Designing a minibinder against pyoverdine sidechain peptide synthetase III

Our target is the L-Thr-L-Ser component of pyoverdine sidechain peptide synthetase III from Pseudomonas.

The target sequence, possibly a single domain of the protein, is: MPAPDATQLQRQYVAPSTEQEQQMAAIWADVLKVQRVGLTDDFFELGGHSLLATQLIARIHTGLGIDIPLRLIFEKPQLNEFIQAFASSGLSLTEDGLSDIEKMMNEMAGI

The starting binder, 64 residues long, is: SPEKERLKRGIREIAERFGISEDLEQELYRAVEEGDENRVYQLLAPFAANLPPKEEREMFSYLL

The two are predicted to dock like this:
């Protein structure tokens, strides 16, 4: 019997290209125990859930030194949206570095 | 704070719909008052892990 057709789950695999995208995709893949994660893949559709989301944020902190709010994965569960939301405001680093970066973000957002 | 009030309303909805313990509910409110939104998600995750996937996503949607 042929293997189940995974094409329906990853119909539009979009490979990560930048170093940041590749690093984040690798962390997601490791947490989710899948072979690869594309830019348009959804964390929860790949088998993610709230406990894995907690592990994901911890692994991102350990591996990249970045402190991402847990809310973000629920709000932006697609890898590209997750990276983009973080990269656009993507200056939520350790507390020592945050004040200068937060000032830059506030100037850009204008909100 | 509008953000704190939004989170408190979400916690009340979760408590009513999913039946979380009073102890958990009070810990959630305390985390909101301390401004620790991550702790709200962390406290709920073990409870949510026992829910079917669709109900887990619904539960967290009340916090967004």
């Amino acid at each position: 019997m042929p293997a189940p057709d995974a094409t329906q789950l990853q119909r539009q695999y979009v490979a990560p290209s930048t170093e940041q995208e590749q690093q984040m995709a690798a962390i997601w893949a490791d947490v989710l125990k899948v072979q690869r994660v594309g830019l348009t893949d959804d964390f929860f559709e790949l088998g993610g859930h709230s406990l894995l989301a907690t592990q994901l944020i911890a692994r991102i902190h350990t591996g990249l030194g970045i402190d991402i709010p847990l809310r973000l994965i629920f709000e932006k569960p697609q890898l590209n949206e997750f990276i983009q939301a973080f990269a656009s405001s993507g200056l939520s680093l350790t507390e020592d570095g945050l004040s200068d970066i937060e000032k830059m973000m506030n100037e850009m957002a204008g909100i | 704070s509008p953000e704190k009030e939004r989170l408190k309303r979400g916690i009340r909805e979760i408590a009513e719909r999913f039946g979380i313990s009073e102890d958990l509910e009070q810990e959630l409110y305390r985390a909101v008052e301390e401004g620790d939104e991550n702790r709200v998600y962390q406290l709920l995750a073990p409870f949510a892990a026992n829910l079917p996937p669709k109900e887990e996503r619904e539960m967290f949607s009340y916090l967004l």

All the structures and binding effects that follow are predicted by computation, and none has been measured.

We begin with glutamine in place of Pro46, in the binder's third helix, where the proline only grazes the target's Leu51. The substitution is favored by the calculation and becomes the baseline. Glutamine also just grazes Leu51, while the binder's Asn38 and Ala49 lose touch with the target's Pro69 and Leu51, respectively. The contacts don't explain the gain, but removing a proline may steady the helix.

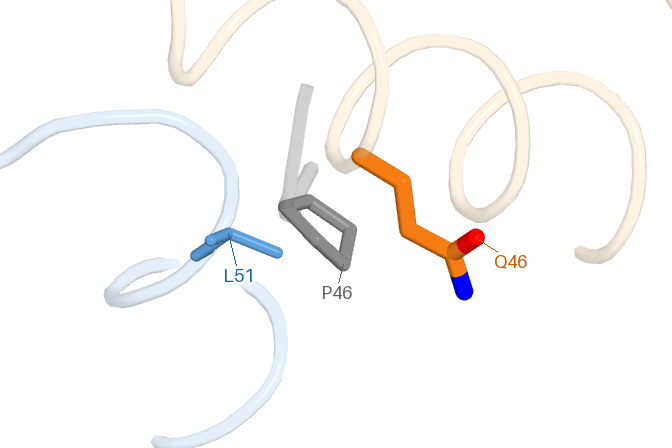
Glutamine in place of Pro46, with the old side chain in gray, the new one in orange and the target's Leu51 in blue. These views use one predicted model apiece and draw its polar contacts as dashes; a bond that most other predictions lack is treated as absent in the text.

Round two puts glutamine in place of Asn38 and aspartate in place of Leu64. Asn38, in the third helix, hydrogen-bonds to the backbone of the target's Leu70. Leu64, at the binder's tail, rests against the target's Arg71, Phe74 and Glu75. The pair is expected to hurt badly, and the complex cannot be modelled reliably. An acid seems ill suited to a spot beside Phe74 and Glu75, though either substitution could be responsible.

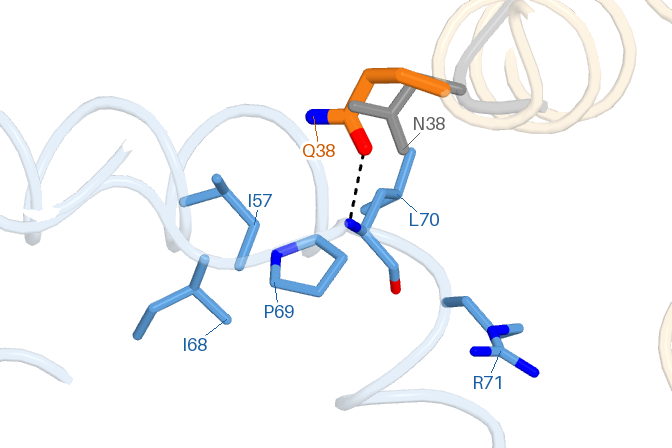
Glutamine in place of Asn38, with the target's Pro69, Leu70 and Arg71.

Next we have leucine in place of Tyr41 and histidine in place of Glu56. Tyr41, in the third helix, lies across the target's Leu70, Arg71 and Phe74. Glu56, in the fourth, touches the target's His49 and Ser50, hydrogen-bonding to the serine's backbone and side chain. This variant underperforms severely in silico, and its placement is uncertain. Losing either the broad aromatic ring or the hydrogen-bonding carboxylate could account for that.

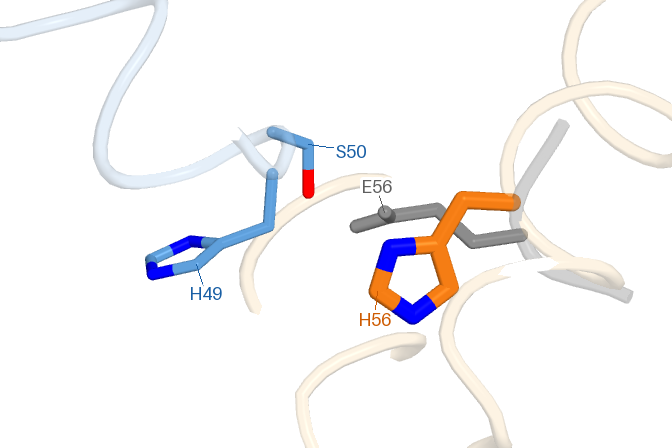
Histidine in place of Glu56, laid onto the earlier design's pose, with the target's His49 and Ser50.

In round four, glutamine in place of Asn38 comes with methionine in place of Phe60. The asparagine bonds to the target's Leu70 backbone, and the phenylalanine, in the fourth helix, sits against the target's Ser50 and Phe74. The result is far inferior by the score. Glutamine keeps the backbone bond and the binder's Ala49 regains the target's Leu51, but methionine reaches only Phe74. The missing ring is a reasonable suspect, although the two changes cannot be separated.

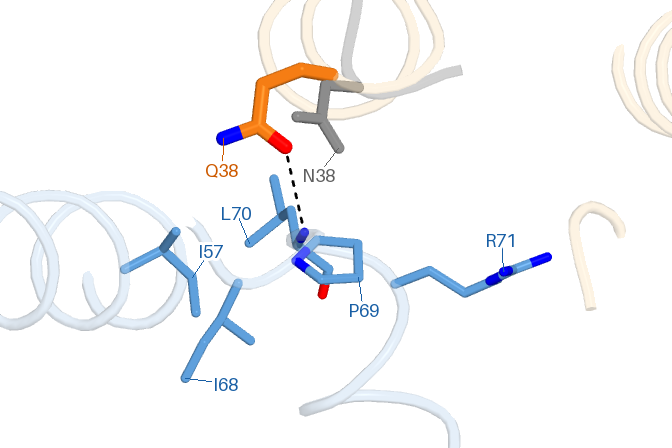
Glutamine in place of Asn38, near the target's Ile68, Pro69, Leu70 and Arg71.

Now take tyrosine in place of Leu64, the tail residue that meets the target's Arg71, Phe74 and Glu75. It is strongly disfavored by the calculation. Tyrosine stays against Phe74 and Glu75 but lets go of Arg71. Perhaps a large, flat ring with a polar tip fits this spot less well than a compact hydrocarbon.

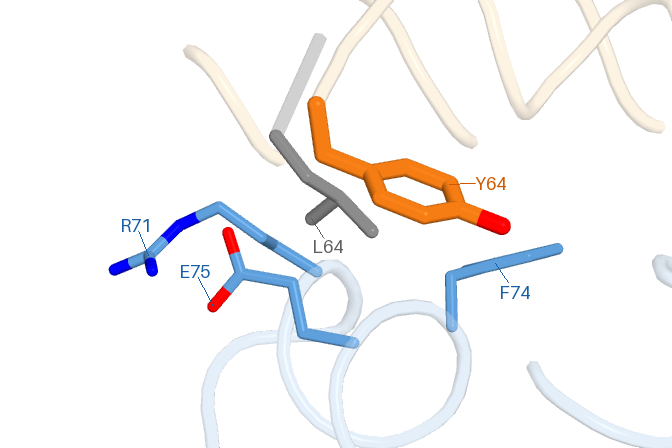
Tyrosine in place of Leu64, with the target's Arg71, Phe74 and Glu75.

Round six tries arginine in place of Ala45, a third-helix residue whose methyl group sits against the target's Ser50. We expect this to hurt a great deal, as the prediction falls far below the baseline and gives no dependable arrangement of the two proteins. The helix probably comes too close to the target here to admit a long, charged side chain.

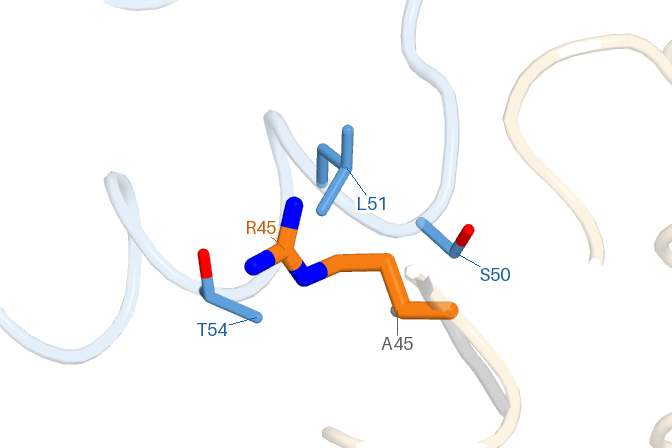
Arginine in place of Ala45, laid onto the earlier design's pose, with the target's Ser50, Leu51 and Thr54.

At the same position, facing the target's Ser50, comes proline in place of Ala45. In silico it underperforms by a wide margin, again without a trustworthy model of the complex. Proline is fairly small, but it lacks the backbone hydrogen a helix needs, so it may distort a stretch that carries several contacts.

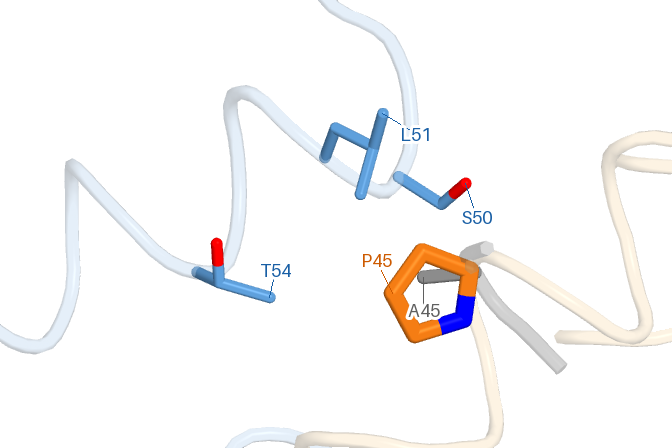
Proline in place of Ala45, laid onto the earlier design's pose, with the target's Ser50, Leu51 and Thr54.

Moving to the fourth helix, we have threonine in place of Arg57, which leans on the target's Phe44. The calculation disfavors it heavily. Threonine makes no lasting contact with the target. Arginine's long chain and flat, charged end suit an aromatic neighbor, and the short replacement presumably offers nothing comparable.

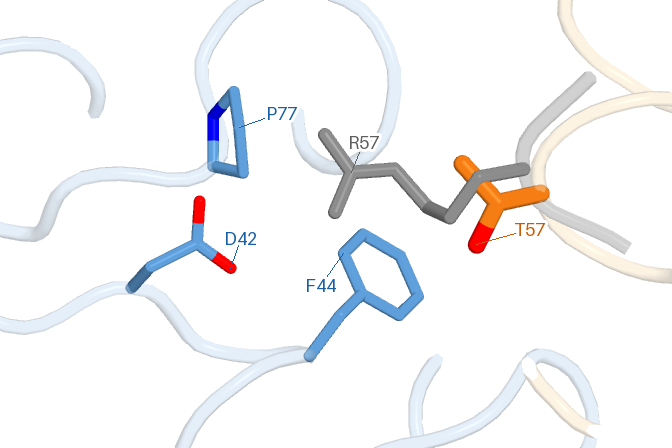
Threonine in place of Arg57, with the target's Asp42, Phe44 and Pro77.

Round nine combines isoleucine in place of Asn38 with asparagine in place of Leu64. The original residues supply the bond to the target's Leu70 backbone and the contact with its Arg71, Phe74 and Glu75. By the score, the combination is much inferior, and the binder cannot be placed with confidence. Isoleucine's side chain cannot hydrogen-bond, and asparagine makes a nonpolar contact polar, so either could be costly.

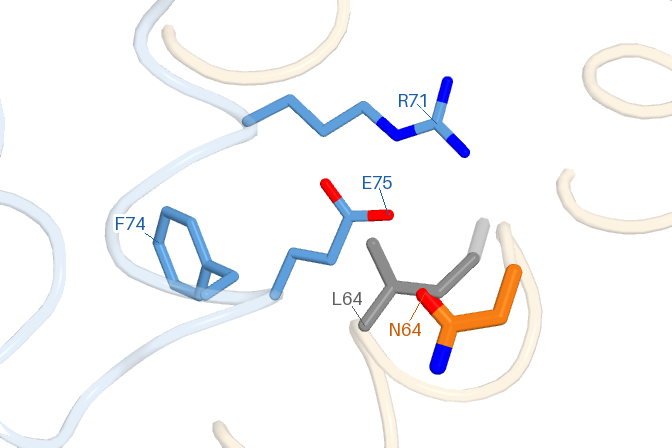
Asparagine in place of Leu64, laid onto the earlier design's pose, with the target's Arg71, Phe74 and Glu75.

We return to the methyl group against the target's Ser50, with glutamine in place of Ala45. This is expected to hurt, though less than arginine or proline. Glutamine touches Ser50 and hydrogen-bonds to its backbone and to the target's Thr54, while the binder's Glu56 slips away from the target's His49. New hydrogen bonds do not guarantee a better prediction. Taken together, the variants suggest that this position needs a residue both small and comfortable in a helix.

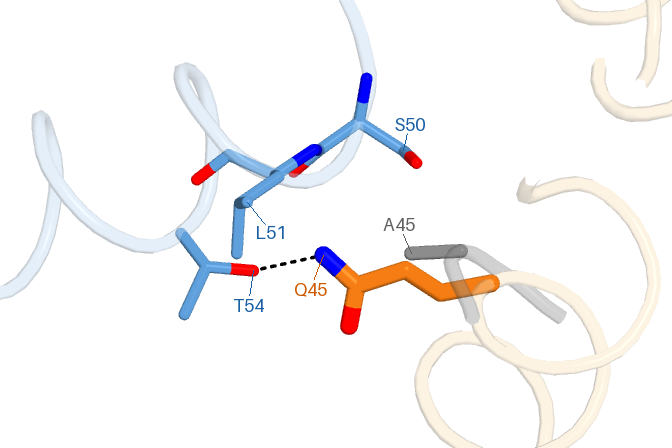
Glutamine in place of Ala45, with the target's Ser50, Leu51 and Thr54.

Consider lysine in place of Leu64, where the leucine nestles against the target's Arg71, Phe74 and Glu75. The variant greatly underperforms the baseline in silico. We might imagine lysine pairing with Glu75, but it holds no consistent contact at all. Its charged end may prefer water, leaving the surface of Phe74 less covered.

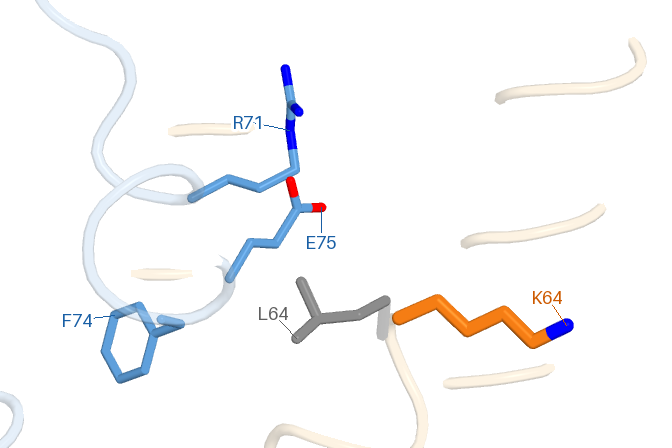
Lysine in place of Leu64, with the target's Arg71, Phe74 and Glu75.

Round twelve brings glutamine in place of Arg6, a first-helix residue whose positive charge lies near that of the target's Arg71. The calculation is essentially indifferent, so the baseline stays. Glutamine removes the like charge and forms no regular contact. Any repulsion here is probably too weak to matter.

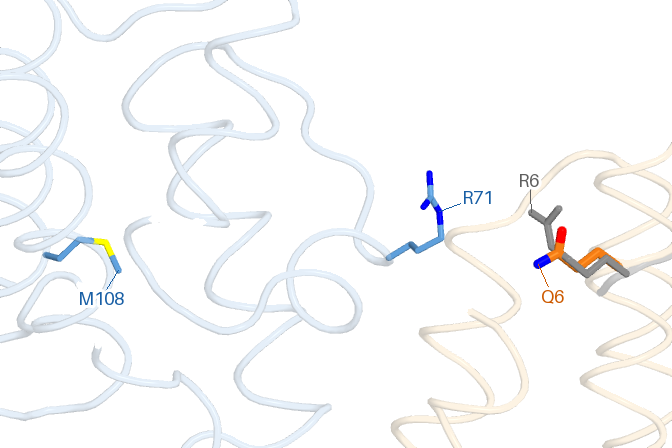
Glutamine in place of Arg6, with the target's Arg71 and Met108.

Then comes valine in place of Phe60, the ring that bridges the target's Ser50 and Phe74. It is sharply disfavored by the calculation, which finds no convincing way to seat the binder. This time the position changes alone, so we can tie the loss to it. Both valine and methionine are hydrophobic, which suggests that the ring's size and shape matter too.

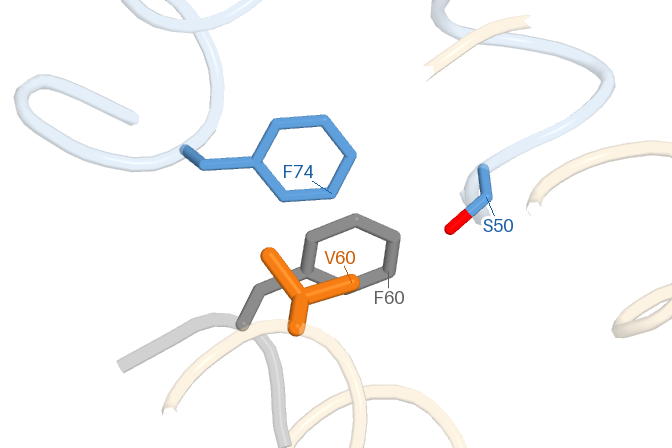
Valine in place of Phe60, with the target's Ser50 and Phe74.

Round fourteen has isoleucine in place of Arg57, the binder's contact with the target's Phe44. The design is far inferior by the score. Isoleucine still touches Phe44, so the contacts don't explain the drop. Like threonine, it is shorter, uncharged and branched near the backbone, and arginine's reach, charge or ease in a helix could be what both lack.

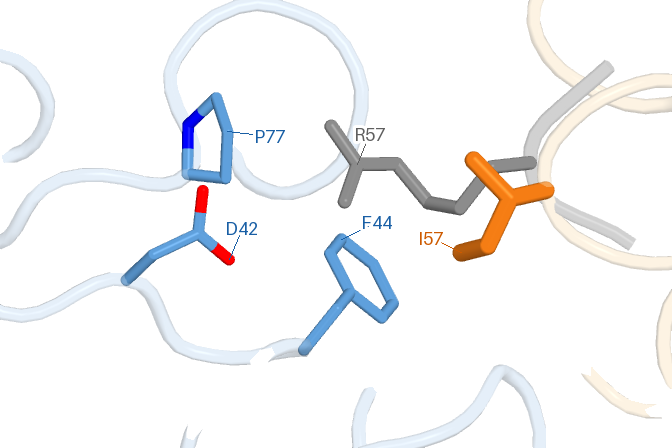
Isoleucine in place of Arg57, with the target's Asp42, Phe44 and Pro77.

Back in the third helix, we have aspartate in place of Glu37, which forms a salt bridge with the target's Arg71. Shortening the acid is expected to hurt considerably. Yet the salt bridge survives, and the binder's Ala49 picks up the target's Leu51. The contacts leave this unexplained, though the longer glutamate may make the bridge with less strain.

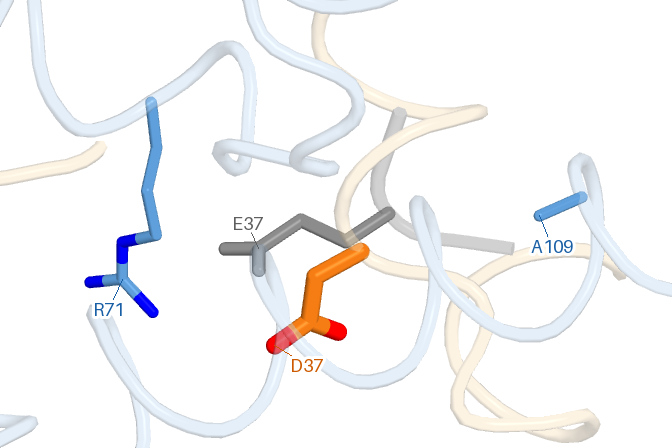
Aspartate in place of Glu37, with the target's Arg71 and Ala109.

Round sixteen reverses a charge in the first helix, with lysine in place of Glu13, which has no regular partner on the target. The two designs perform about equally in silico, and we keep the glutamate. Lysine finds no partner either, so the position is probably too remote to matter much.

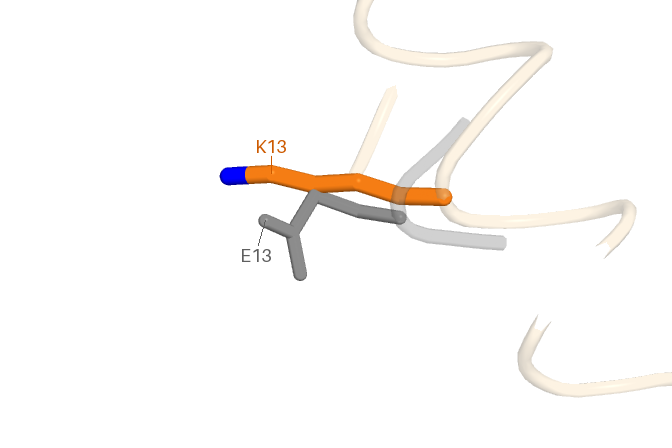
Lysine in place of Glu13, with no target residue close enough to be drawn.

Two third-helix substitutions now arrive together, valine in place of Gln42 and lysine in place of Gln46. Gln42 brushes the target's Thr54 and Leu70, and Gln46 brushes its Leu51. The pair is superior by the score and becomes the baseline. The same light contacts remain, offering no clear explanation. Valine may suit the neighborhood of Leu70, and lysine may suit an exposed edge, but neither can be credited alone.

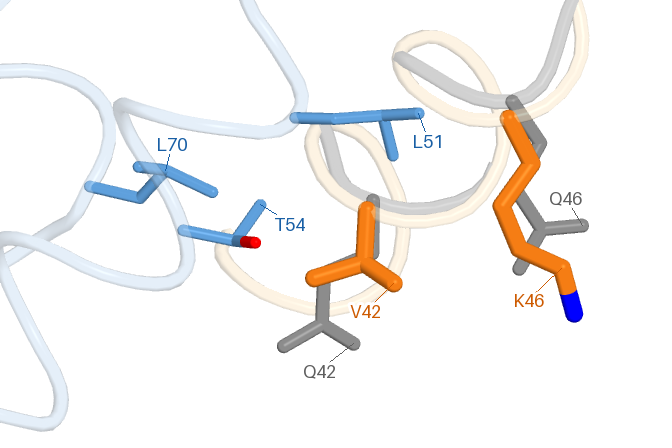
Valine in place of Gln42 and lysine in place of Gln46, with the target's Leu51, Thr54 and Leu70.

On this baseline we revisit lysine in place of Leu64, which still meets the target's Arg71, Phe74 and Glu75. Once more it is strongly disfavored by the calculation. Lysine only skims Phe74. Seeing the loss in both backgrounds supports the idea that the tail needs a compact, nonpolar side chain.

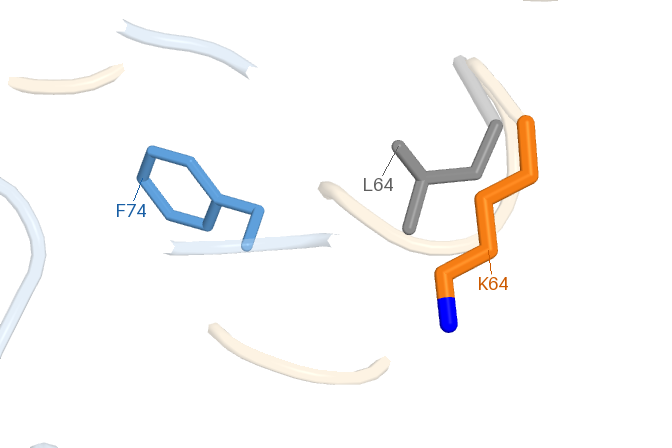
Lysine in place of Leu64, with the old binder laid onto the new pose beside the target's Phe74.

Round nineteen puts aspartate in place of Glu56, the fourth-helix acid that touches the target's His49 and hydrogen-bonds to its Ser50. This substitution is expected to help, and we carry it forward. Aspartate gives up His49 but stays against Ser50, bonding to both backbone and side chain, and the binder's Ala45 now reaches the target's Leu51. The shorter acid may let the binder settle closer. Notice that the same shortening is disfavored at position 37, so the preferred length depends on the site.

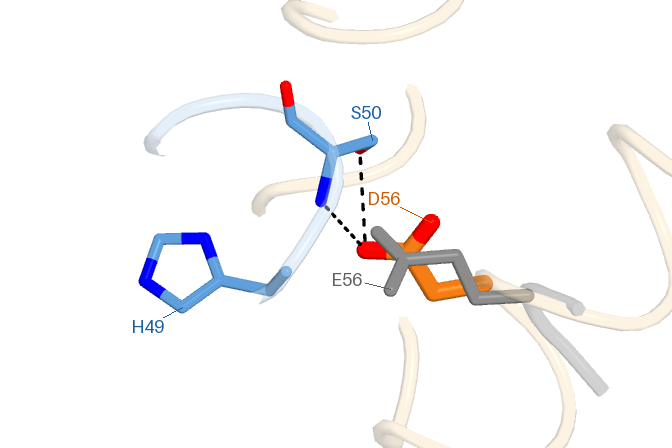
Aspartate in place of Glu56, with the target's His49 and Ser50.

That gives us the best design overall, carrying Val42, Lys46 and Asp56. It far outperforms the starting binder in silico, and its interface is predicted with confidence.

Its sequence is: SPEKERLKRGIREIAERFGISEDLEQELYRAVEEGDENRVYVLLAKFAANLPPKEDREMFSYLL

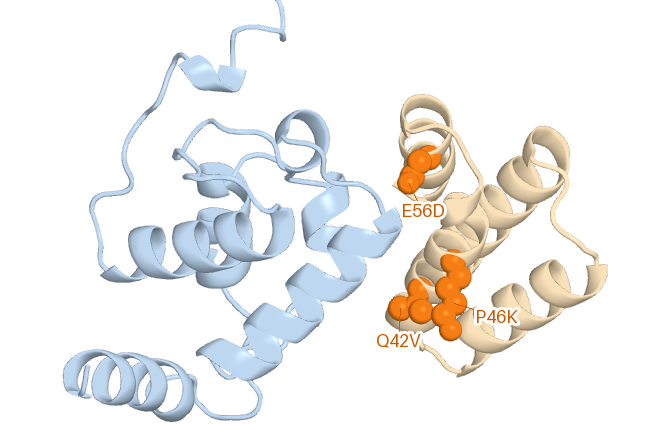
The whole final complex, with the target in pale blue, the binder in pale orange and the side chains that differ from the start as orange spheres.

So what does this target want? The predictions favor nonpolar cover around its Phe74, provided by the binder's Tyr41, Phe60 and Leu64. They favor an aromatic ring at 60 and a compact hydrocarbon at 64. At the target's Ser50, they favor a short acid at binder position 56 and a small alanine at 45. They also favor glutamate at 37 to pair with the target's Arg71, and arginine at 57 against its Phe44. Tyr41 and Asn38, the latter bonded to the target's Leu70 backbone, look worth keeping, though neither is ever changed alone.

At the edge of the interface, the binder's Val42 and Lys46 are favored as a pair, while the substitutions at its positions 6 and 13 make little predicted difference. The calculations steer us away from proline at 45 or 46, longer side chains at 45, lysine or tyrosine at 64, and shorter replacements at 37, 57 and 60, even where the replacement keeps a contact with the target.